# Side-chain substitutions in a minibinder against a Chloroflexota response regulator

The target is a response regulator transcription factor from a Chloroflexota bacterium, possibly just one domain of it.

Target sequence: MRKARQEEEAVNQGRLEFKDLVIDLNERRVFHDSSEVLLTHTEFDLLAFLASNAGKVLSREKILNHVWGYEYPIETRVIDVHIRNLRRKIEQDPSHPFFILAVPGIGYRFTSAGKLG

Starting minibinder: QRIEDFLLRILLAQLARAGRDYAEEAADVLGDPDLSDAEKRVVLRELADDFRFLRKIILRRIAKALKKKAAQ

Co-folded model of the target and the binder:
Amino acid sequence: MRKARQEEEAVNQGRLEFKDLVIDLNERRVFHDSSEVLLTHTEFDLLAFLASNAGKVLSREKILNHVWGYEYPIETRVIDVHIRNLRRKIEQDPSHPFFILAVPGIGYRFTSAGKLG
Amino acid sequence: QRIEDFLLRILLAQLARAGRDYAEEAADVLGDPDLSDAEKRVVLRELADDFRFLRKIILRRIAKALKKKAAQ
């Protein structure tokens, strides 16, 4: 019969979808409600790391090491500034975020993988 | 109107928004009492680099659209 399910899974490998947000990992582009959201290199790397680990709590140190490298000793709060700026671009209400959730005392978590809706 | 004129309007709006975002983000950093002066300098440098990158992408897209418009 048909193998459409396997082909759809293979076609979606470079692509993360959450509600109305689409992250194209291969082309490094982001779309909200089908409209492109332009991100800097730093913002995309931050979003891609968080979204690729959806559901997992990522510590500030782990995020720093992945996105900015190991030698960032005085800037743990610098991540919070970049999270705030990223939220302004992808969250409907940055004050009540849906995608990027703070985990007090630890770091951040992206909403669980997959579609909501 | 032509597709290129519509695209140019979108790209110009994106450029204007990127500039407003950068200015607002920089002002937020400068006024943040919880950031040390060293932290402010690091973040402001990163914000400037980020804006330069984004501006470069948008200007490249504008140049491409203008080239297509000039051809027809």

All structures here are computed, and every effect described comes from a model's scoring of the predicted interface, not from measurement.

## Charged positions across the binder

The first step, Glu25→Val in the binder's first helix, is inferior to the starting design by the score. The glutamate rests against target Asn85, close to the like charge of target Glu43. Valine removes that charge, yet the model cannot place the variant with confidence. A short, branched side chain may reach the target poorly, and it is also less at home in a helix.

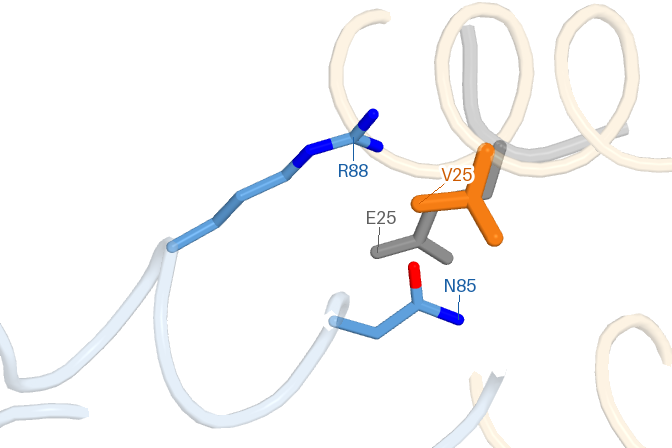
Glu25→Val overlaid on the earlier pose near target Asn85 and Arg88, with the old side chain gray, the new one orange and target residues blue. The close-ups each come from a single predicted structure, whose polar contacts are dashed; only those that persist from model to model count as bonds in the text.

Asp50→His, in the binder's second helix, is expected to give a weaker binder. The aspartate lies against target Thr40 and hydrogen-bonds to target Thr42, where a target helix begins. A small carboxylate suits such a spot and a larger ring may not, though the variant's pose is too uncertain to tell.

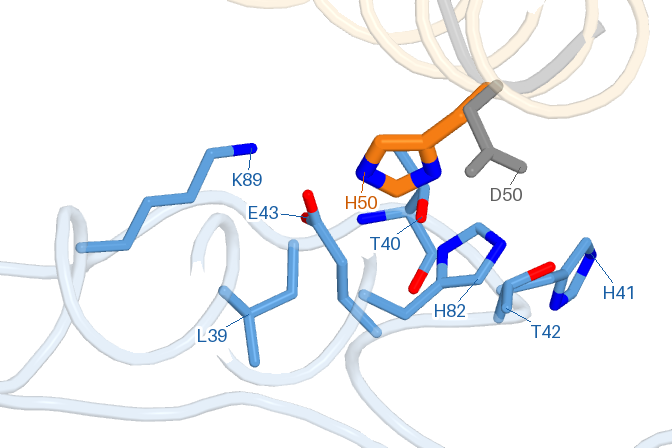
Asp50→His overlaid on the earlier pose beside target Thr40, His41 and Thr42.

The next step combines Gln14→Leu, Asp32→Trp, Glu39→Tyr and Arg61→Gly, and is inferior by the score. In the starting design, binder Gln14 touches target Leu38 and binder Asp32 grazes target Arg84, while binder Glu39 and Arg61 form salt bridges with target Arg77 and Glu36, respectively. Losing those bridges could matter, but no reliable pose emerges and no single substitution can be blamed. The starting design remains the current lead.

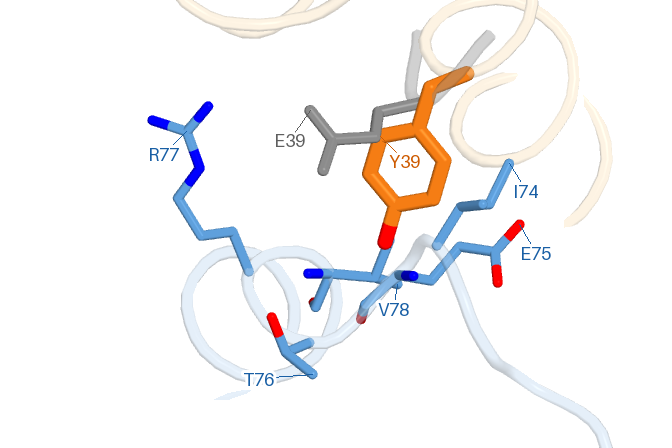
Glu39→Tyr overlaid on the earlier pose near target Ile74, Glu75 and Arg77.

## The target loop from Leu38 to Thr40

With Leu54→Gln, in the second helix, the design is expected to be a much stronger binder. Leucine packs against target Leu38 and Thr40. Glutamine keeps that packing and adds a hydrogen bond to the backbone of target Leu39. A loop often leaves backbone groups free for a partner, and an amide can satisfy them where leucine cannot, which plausibly explains the gain.

Contacts change elsewhere too. Binder Asp21 and Glu25 gain salt bridges with target Lys89, binder Phe53 leaves target Thr40, and binder Arg61 loses both its bridge to target Glu36 and its closeness to target Arg29. This variant becomes the current lead.

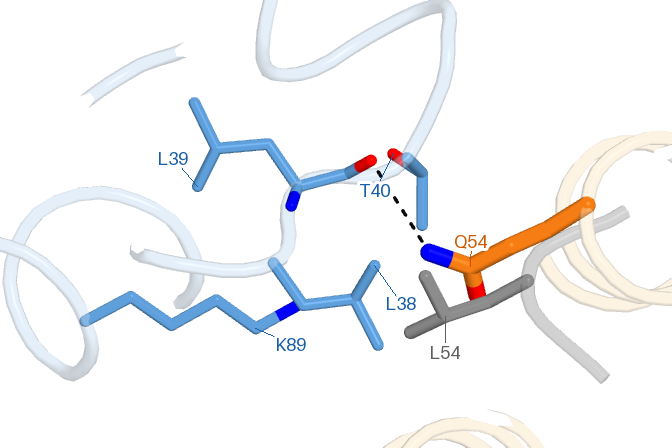
Leu54→Gln beside target Leu38, Leu39 and Thr40.

## The patch around target Arg77 and Val81

Leu35→Tyr, in the loop joining the binder's helices, is far inferior by the score. Tyrosine touches target Arg77 and Val81 just as leucine does, but binder Val43 loses contact with target Val78 and binder Glu46 loses its hydrogen bond to target His82. The larger ring may be propping the second helix away from the target.

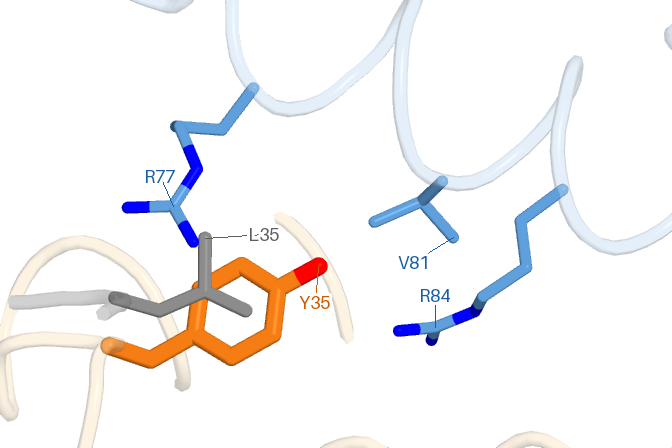
Leu35→Tyr against target Arg77, Val81 and Arg84.

A much weaker binder is also predicted for Leu35→Ser, which has no dependable pose. Serine offers little nonpolar surface to cover target Val81 and the carbon chain of target Arg77. Together, the two variants suggest that this site wants a hydrophobic side chain about the size of leucine.

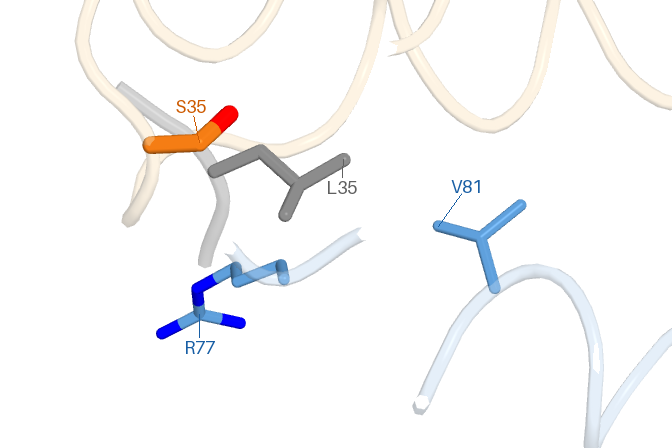
Leu35→Ser near target Arg77 and Val81.

Ala38→Arg, Glu39→Leu, Val43→Leu and Phe53→His, all in the second helix, are together superior by the score. Binder Glu39 had been sitting against target Glu75, a like charge, whereas its replacement packs on target Ile74 and Arg77. Binder Leu43 covers target Val78 and Val81 as valine did, and binder His53 keeps the contact with target His41. Binder Arg38 only brushes target Pro73, where alanine had no lasting contact.

Farther off, binder Gln14 gains a hydrogen bond to target Glu36, and binder Arg61 again nears target Arg29. Trading repulsion for nonpolar packing at position 39 is an attractive explanation, but it is not isolated. All four substitutions enter the current lead.

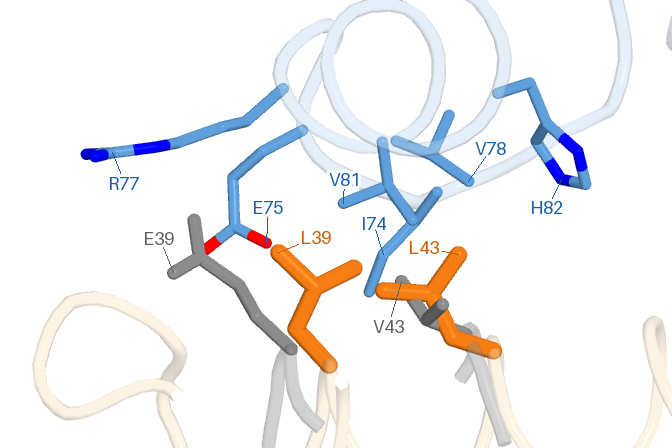
Glu39→Leu and Val43→Leu among target Ile74, Glu75, Arg77, Val78 and Val81.

Asp34→Glu, in the binder's loop, leaves the score essentially unchanged. The aspartate's salt bridge with target Arg77 disappears, as does the contact of binder Val42 with target Ile74. The bridge therefore seems to contribute little, perhaps because it is exposed to water. The current lead keeps aspartate.

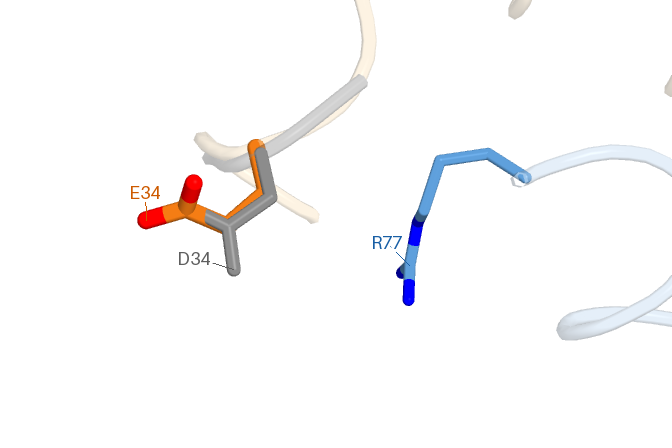
Asp34→Glu near target Arg77.

## Both helices and the central polar contacts

The step Ala18→Gly, Glu25→Arg, Arg38→His and Asp50→Thr is expected to bind far more weakly, and its placement is uncertain. Binder residues 18 and 38 make only glancing contacts in the current lead. Arginine at 25, however, would face target Lys89 with a like charge in place of a salt bridge, and threonine at 50 removes the carboxylate bonded to target Thr40 and Thr42. Either could contribute.

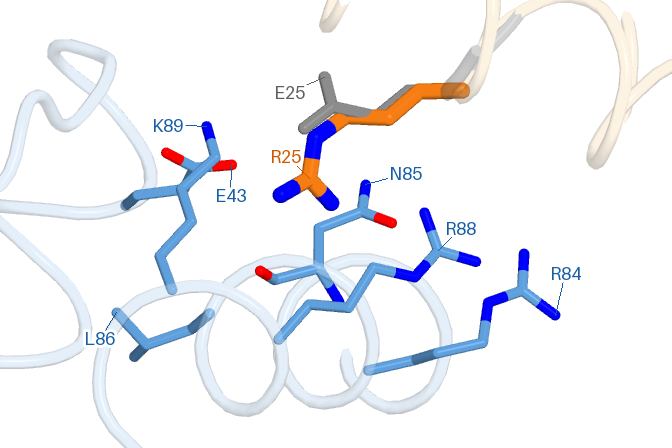
Glu25→Arg overlaid on the earlier pose near target Glu43, Asn85, Arg88 and Lys89.

By the score, Arg17→Ala, Ala18→Asp, Asp28→Ser and Arg38→Ser make a far inferior design, again without a trustworthy pose. Binder Arg17 has no persistent target contact and Arg38 hardly any. More likely costs are the lost salt bridge from binder Asp28 to target Arg88 and the charge introduced at position 18, beside nonpolar target Leu38.

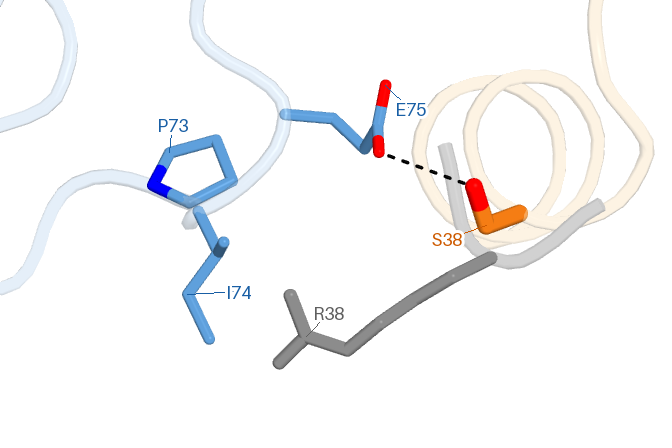
Arg38→Ser near target Pro73, Ile74 and Glu75.

Leu39→Ala, Leu43→Asn, Glu46→Gln and Leu47→Ile yield what is expected to be a much weaker binder. The first two strip nonpolar surface from the patch formed by target Ile74, Arg77, Val78 and Val81. The third neutralizes a glutamate that hydrogen-bonds to target Trp68, Tyr72 and His82, and the fourth reshapes a residue lightly touching target His82 and Asn85. The model settles on no pose, and these effects cannot be separated.

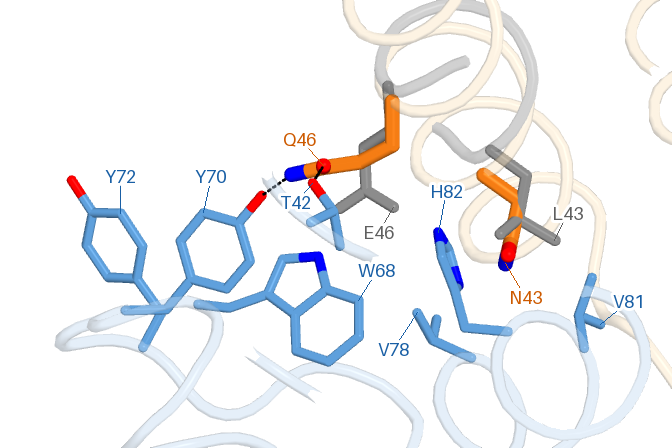
Glu46→Gln and Leu43→Asn near target Trp68, Tyr72, Val78, Val81 and His82.

## The flanks of the interface

The combination Asp21→Phe, Asp34→Glu, Val42→Phe and Lys64→Glu is inferior by the score. The binder shifts on the target. Its Phe21 lies on target Leu38, Leu39 and Thr40, replacing the salt bridge to target Lys89, and its Phe42 meets target Trp68, Tyr72 and Val78 instead of Ile74. Binder Glu34 hydrogen-bonds to target Arg77 through backbone, while Glu64 makes no steady contact.

Other packing appears, but binder Gln14, Glu24 and Glu25 lose their contacts with target Glu36, Arg88 and Asn85, respectively. The ring at 21 may be drawing the first helix away from these partners.

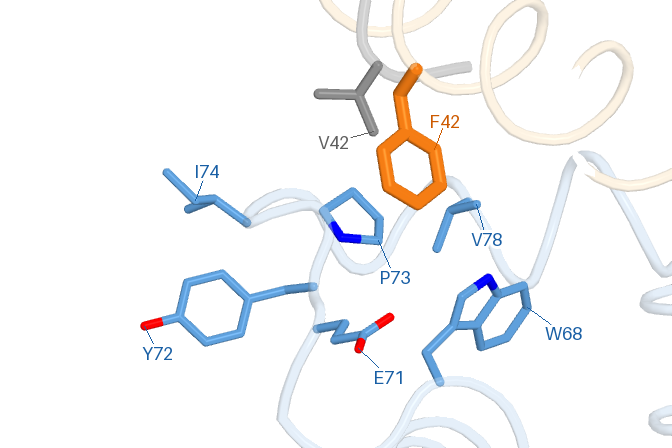
Val42→Phe among target Trp68, Tyr72, Ile74 and Val78.

Much weaker binding is expected from Asp21→Trp, Ser36→His, Leu43→Tyr and His53→Leu. The pose moves again, with binder Trp21 on the same target loop and the same first-helix contacts lost. Binder Tyr43 leaves target Val78 and hydrogen-bonds to target Glu43 and Asn85, while binder residues 36 and 53 end up without steady contacts. Binder Arg38 gains a salt bridge to target Glu75, but the new contacts apparently do not repay the losses. Both designs with an aromatic at 21 shift, which hints at a role for the aspartate in positioning the helix.

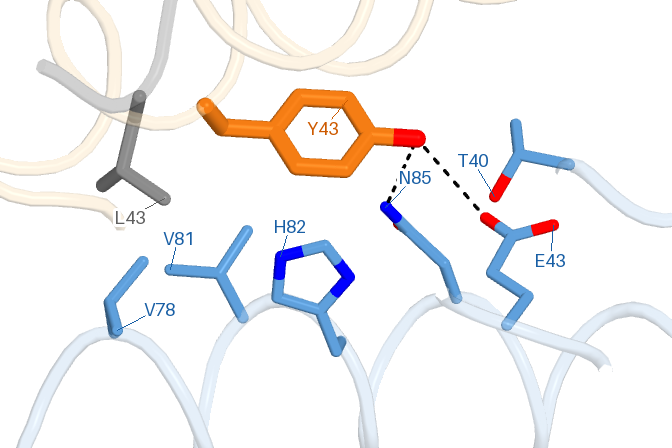
Leu43→Tyr near target Glu43, Val81, His82 and Asn85.

Asp32→Trp, Ser36→Lys, Arg38→Phe and Gln54→His together are far inferior by the score, and the complex cannot be modelled with confidence. Binder residues 36 and 38 are peripheral, but tryptophan at 32 gives up a salt bridge with target Arg84. Histidine at 54 may also be unable to reproduce glutamine's bond to the backbone of target Leu39.

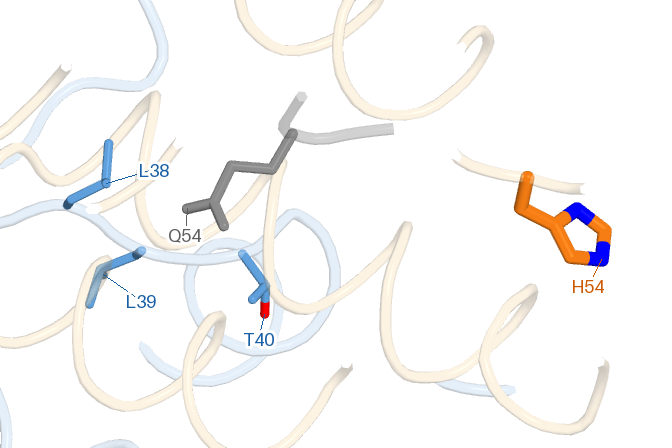
Gln54→His overlaid on the earlier pose beside target Leu38, Leu39 and Thr40.

## Along the binder's helices

Leu47→Ser alone is expected to produce a far weaker binder, with no reliable pose. The leucine only skims target His82 and Asn85, so its contacts do not explain the size of the effect. It may help hold the binder's own helices together.

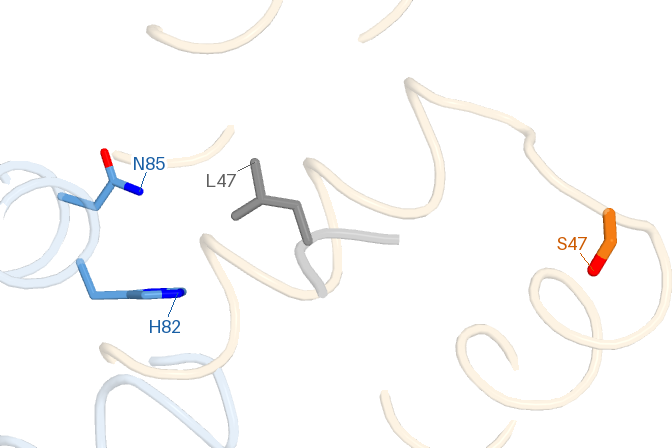
Leu47→Ser overlaid on the earlier pose near target His82 and Asn85.

The score is about the same after Lys64→Glu. Neither side chain, late in the second helix, makes a lasting target contact, which probably explains why reversing the charge matters so little. The current lead retains lysine.

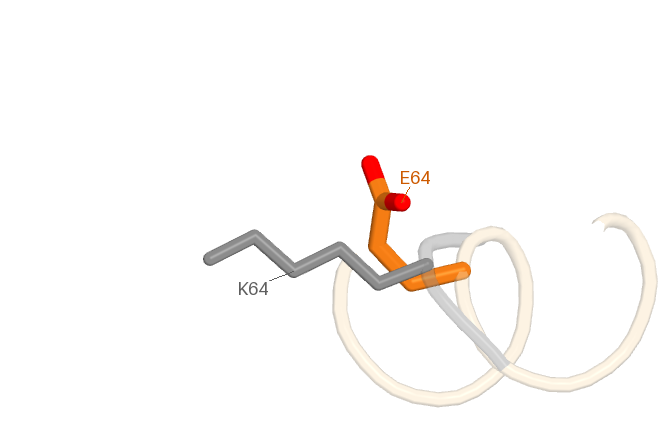
Lys64→Glu, with no target residue close enough to be drawn.

A step with Ala18→Tyr, Glu25→Lys, Val29→Gly and Val42→Met is far inferior by the score and leaves the pose in doubt. Lysine at 25 would put a positive charge beside target Lys89, and glycine at 29 removes a light contact with target Val81 while possibly loosening the helix. Larger side chains also replace binder Ala18, near target Leu38, and binder Val42, on target Ile74. Their individual effects are unresolved.

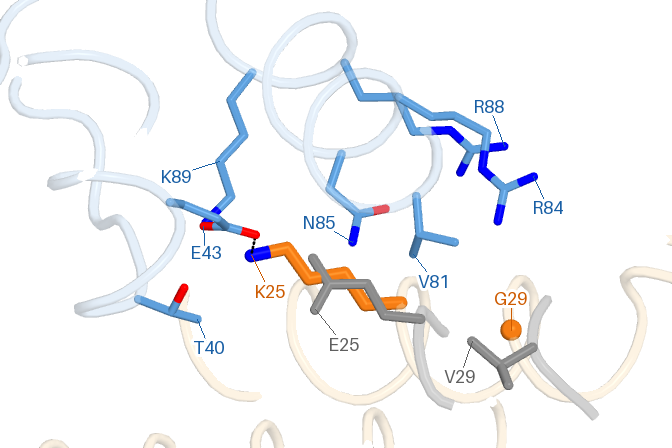
Glu25→Lys and Val29→Gly near target Val81, Asn85, Arg88 and Lys89.

With Leu7→Thr, Arg17→Gln, Glu25→Phe and Val42→Phe, the design is expected to be a stronger binder. Binder residues 7 and 17 have no steady target contact before or after. Binder Phe25 gives up the salt bridge with target Lys89 but packs against that residue and Asn85, and the like-charge pairing with target Glu43 is gone. Binder Phe42 keeps target Ile74 and also reaches Val78.

Broader packing is a reasonable explanation, and a ring at 25 could span a gap that valine cannot. Neither phenylalanine is tested alone, however, and Phe42 also appears in an inferior design with a shifted pose. All four substitutions are carried forward.

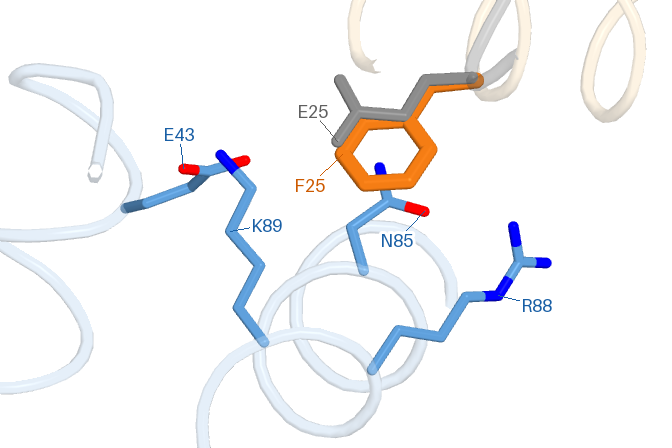
Glu25→Phe among target Glu43, Asn85, Arg88 and Lys89.

## What the target wants from a binder

This design is the best overall, far superior to the start by the score and with a confidently predicted interface.

Final minibinder: QRIEDFTLRILLAQLAQAGRDYAEFAADVLGDPDLSDRLKRFLLRELADDFRHQRKIILRRIAKALKKKAAQ

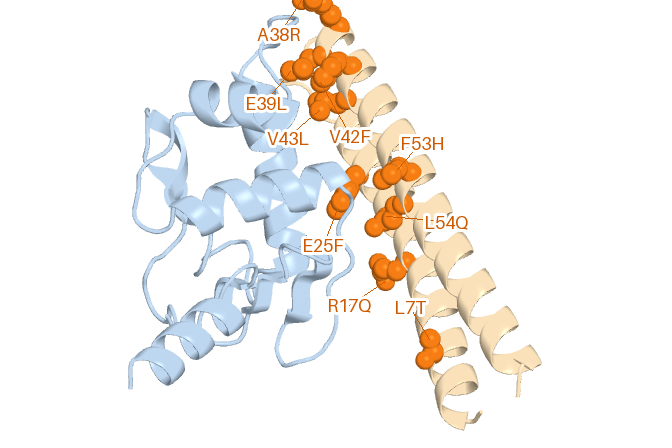
The final complex, with the target pale blue, the binder pale orange and side chains that differ from the start shown as orange spheres.

The predictions favor nonpolar cover for target Ile74, Arg77, Val78 and Val81, supplied by binder Leu35, Leu39, Phe42 and Leu43. Beside this patch they favor well-placed polar groups: binder Glu46 toward target Trp68 and His82, and binder Asp50 toward target His41 and Thr42. The clearest single gain is glutamine at binder position 54, which packs on the target loop while bonding to its backbone.

Along target Arg84, Arg88 and Lys89, the favored design presents acidic binder residues at 21, 24, 28 and 32, with Phe25 packed among them. The predictions argue against tyrosine or serine at binder position 35, serine at 47, histidine at 50 and valine at 25. More tentatively, since these come only from combined substitutions, they disfavor a positive charge at 25, an aromatic at 21, and small or polar side chains in place of the leucines at 39 and 43.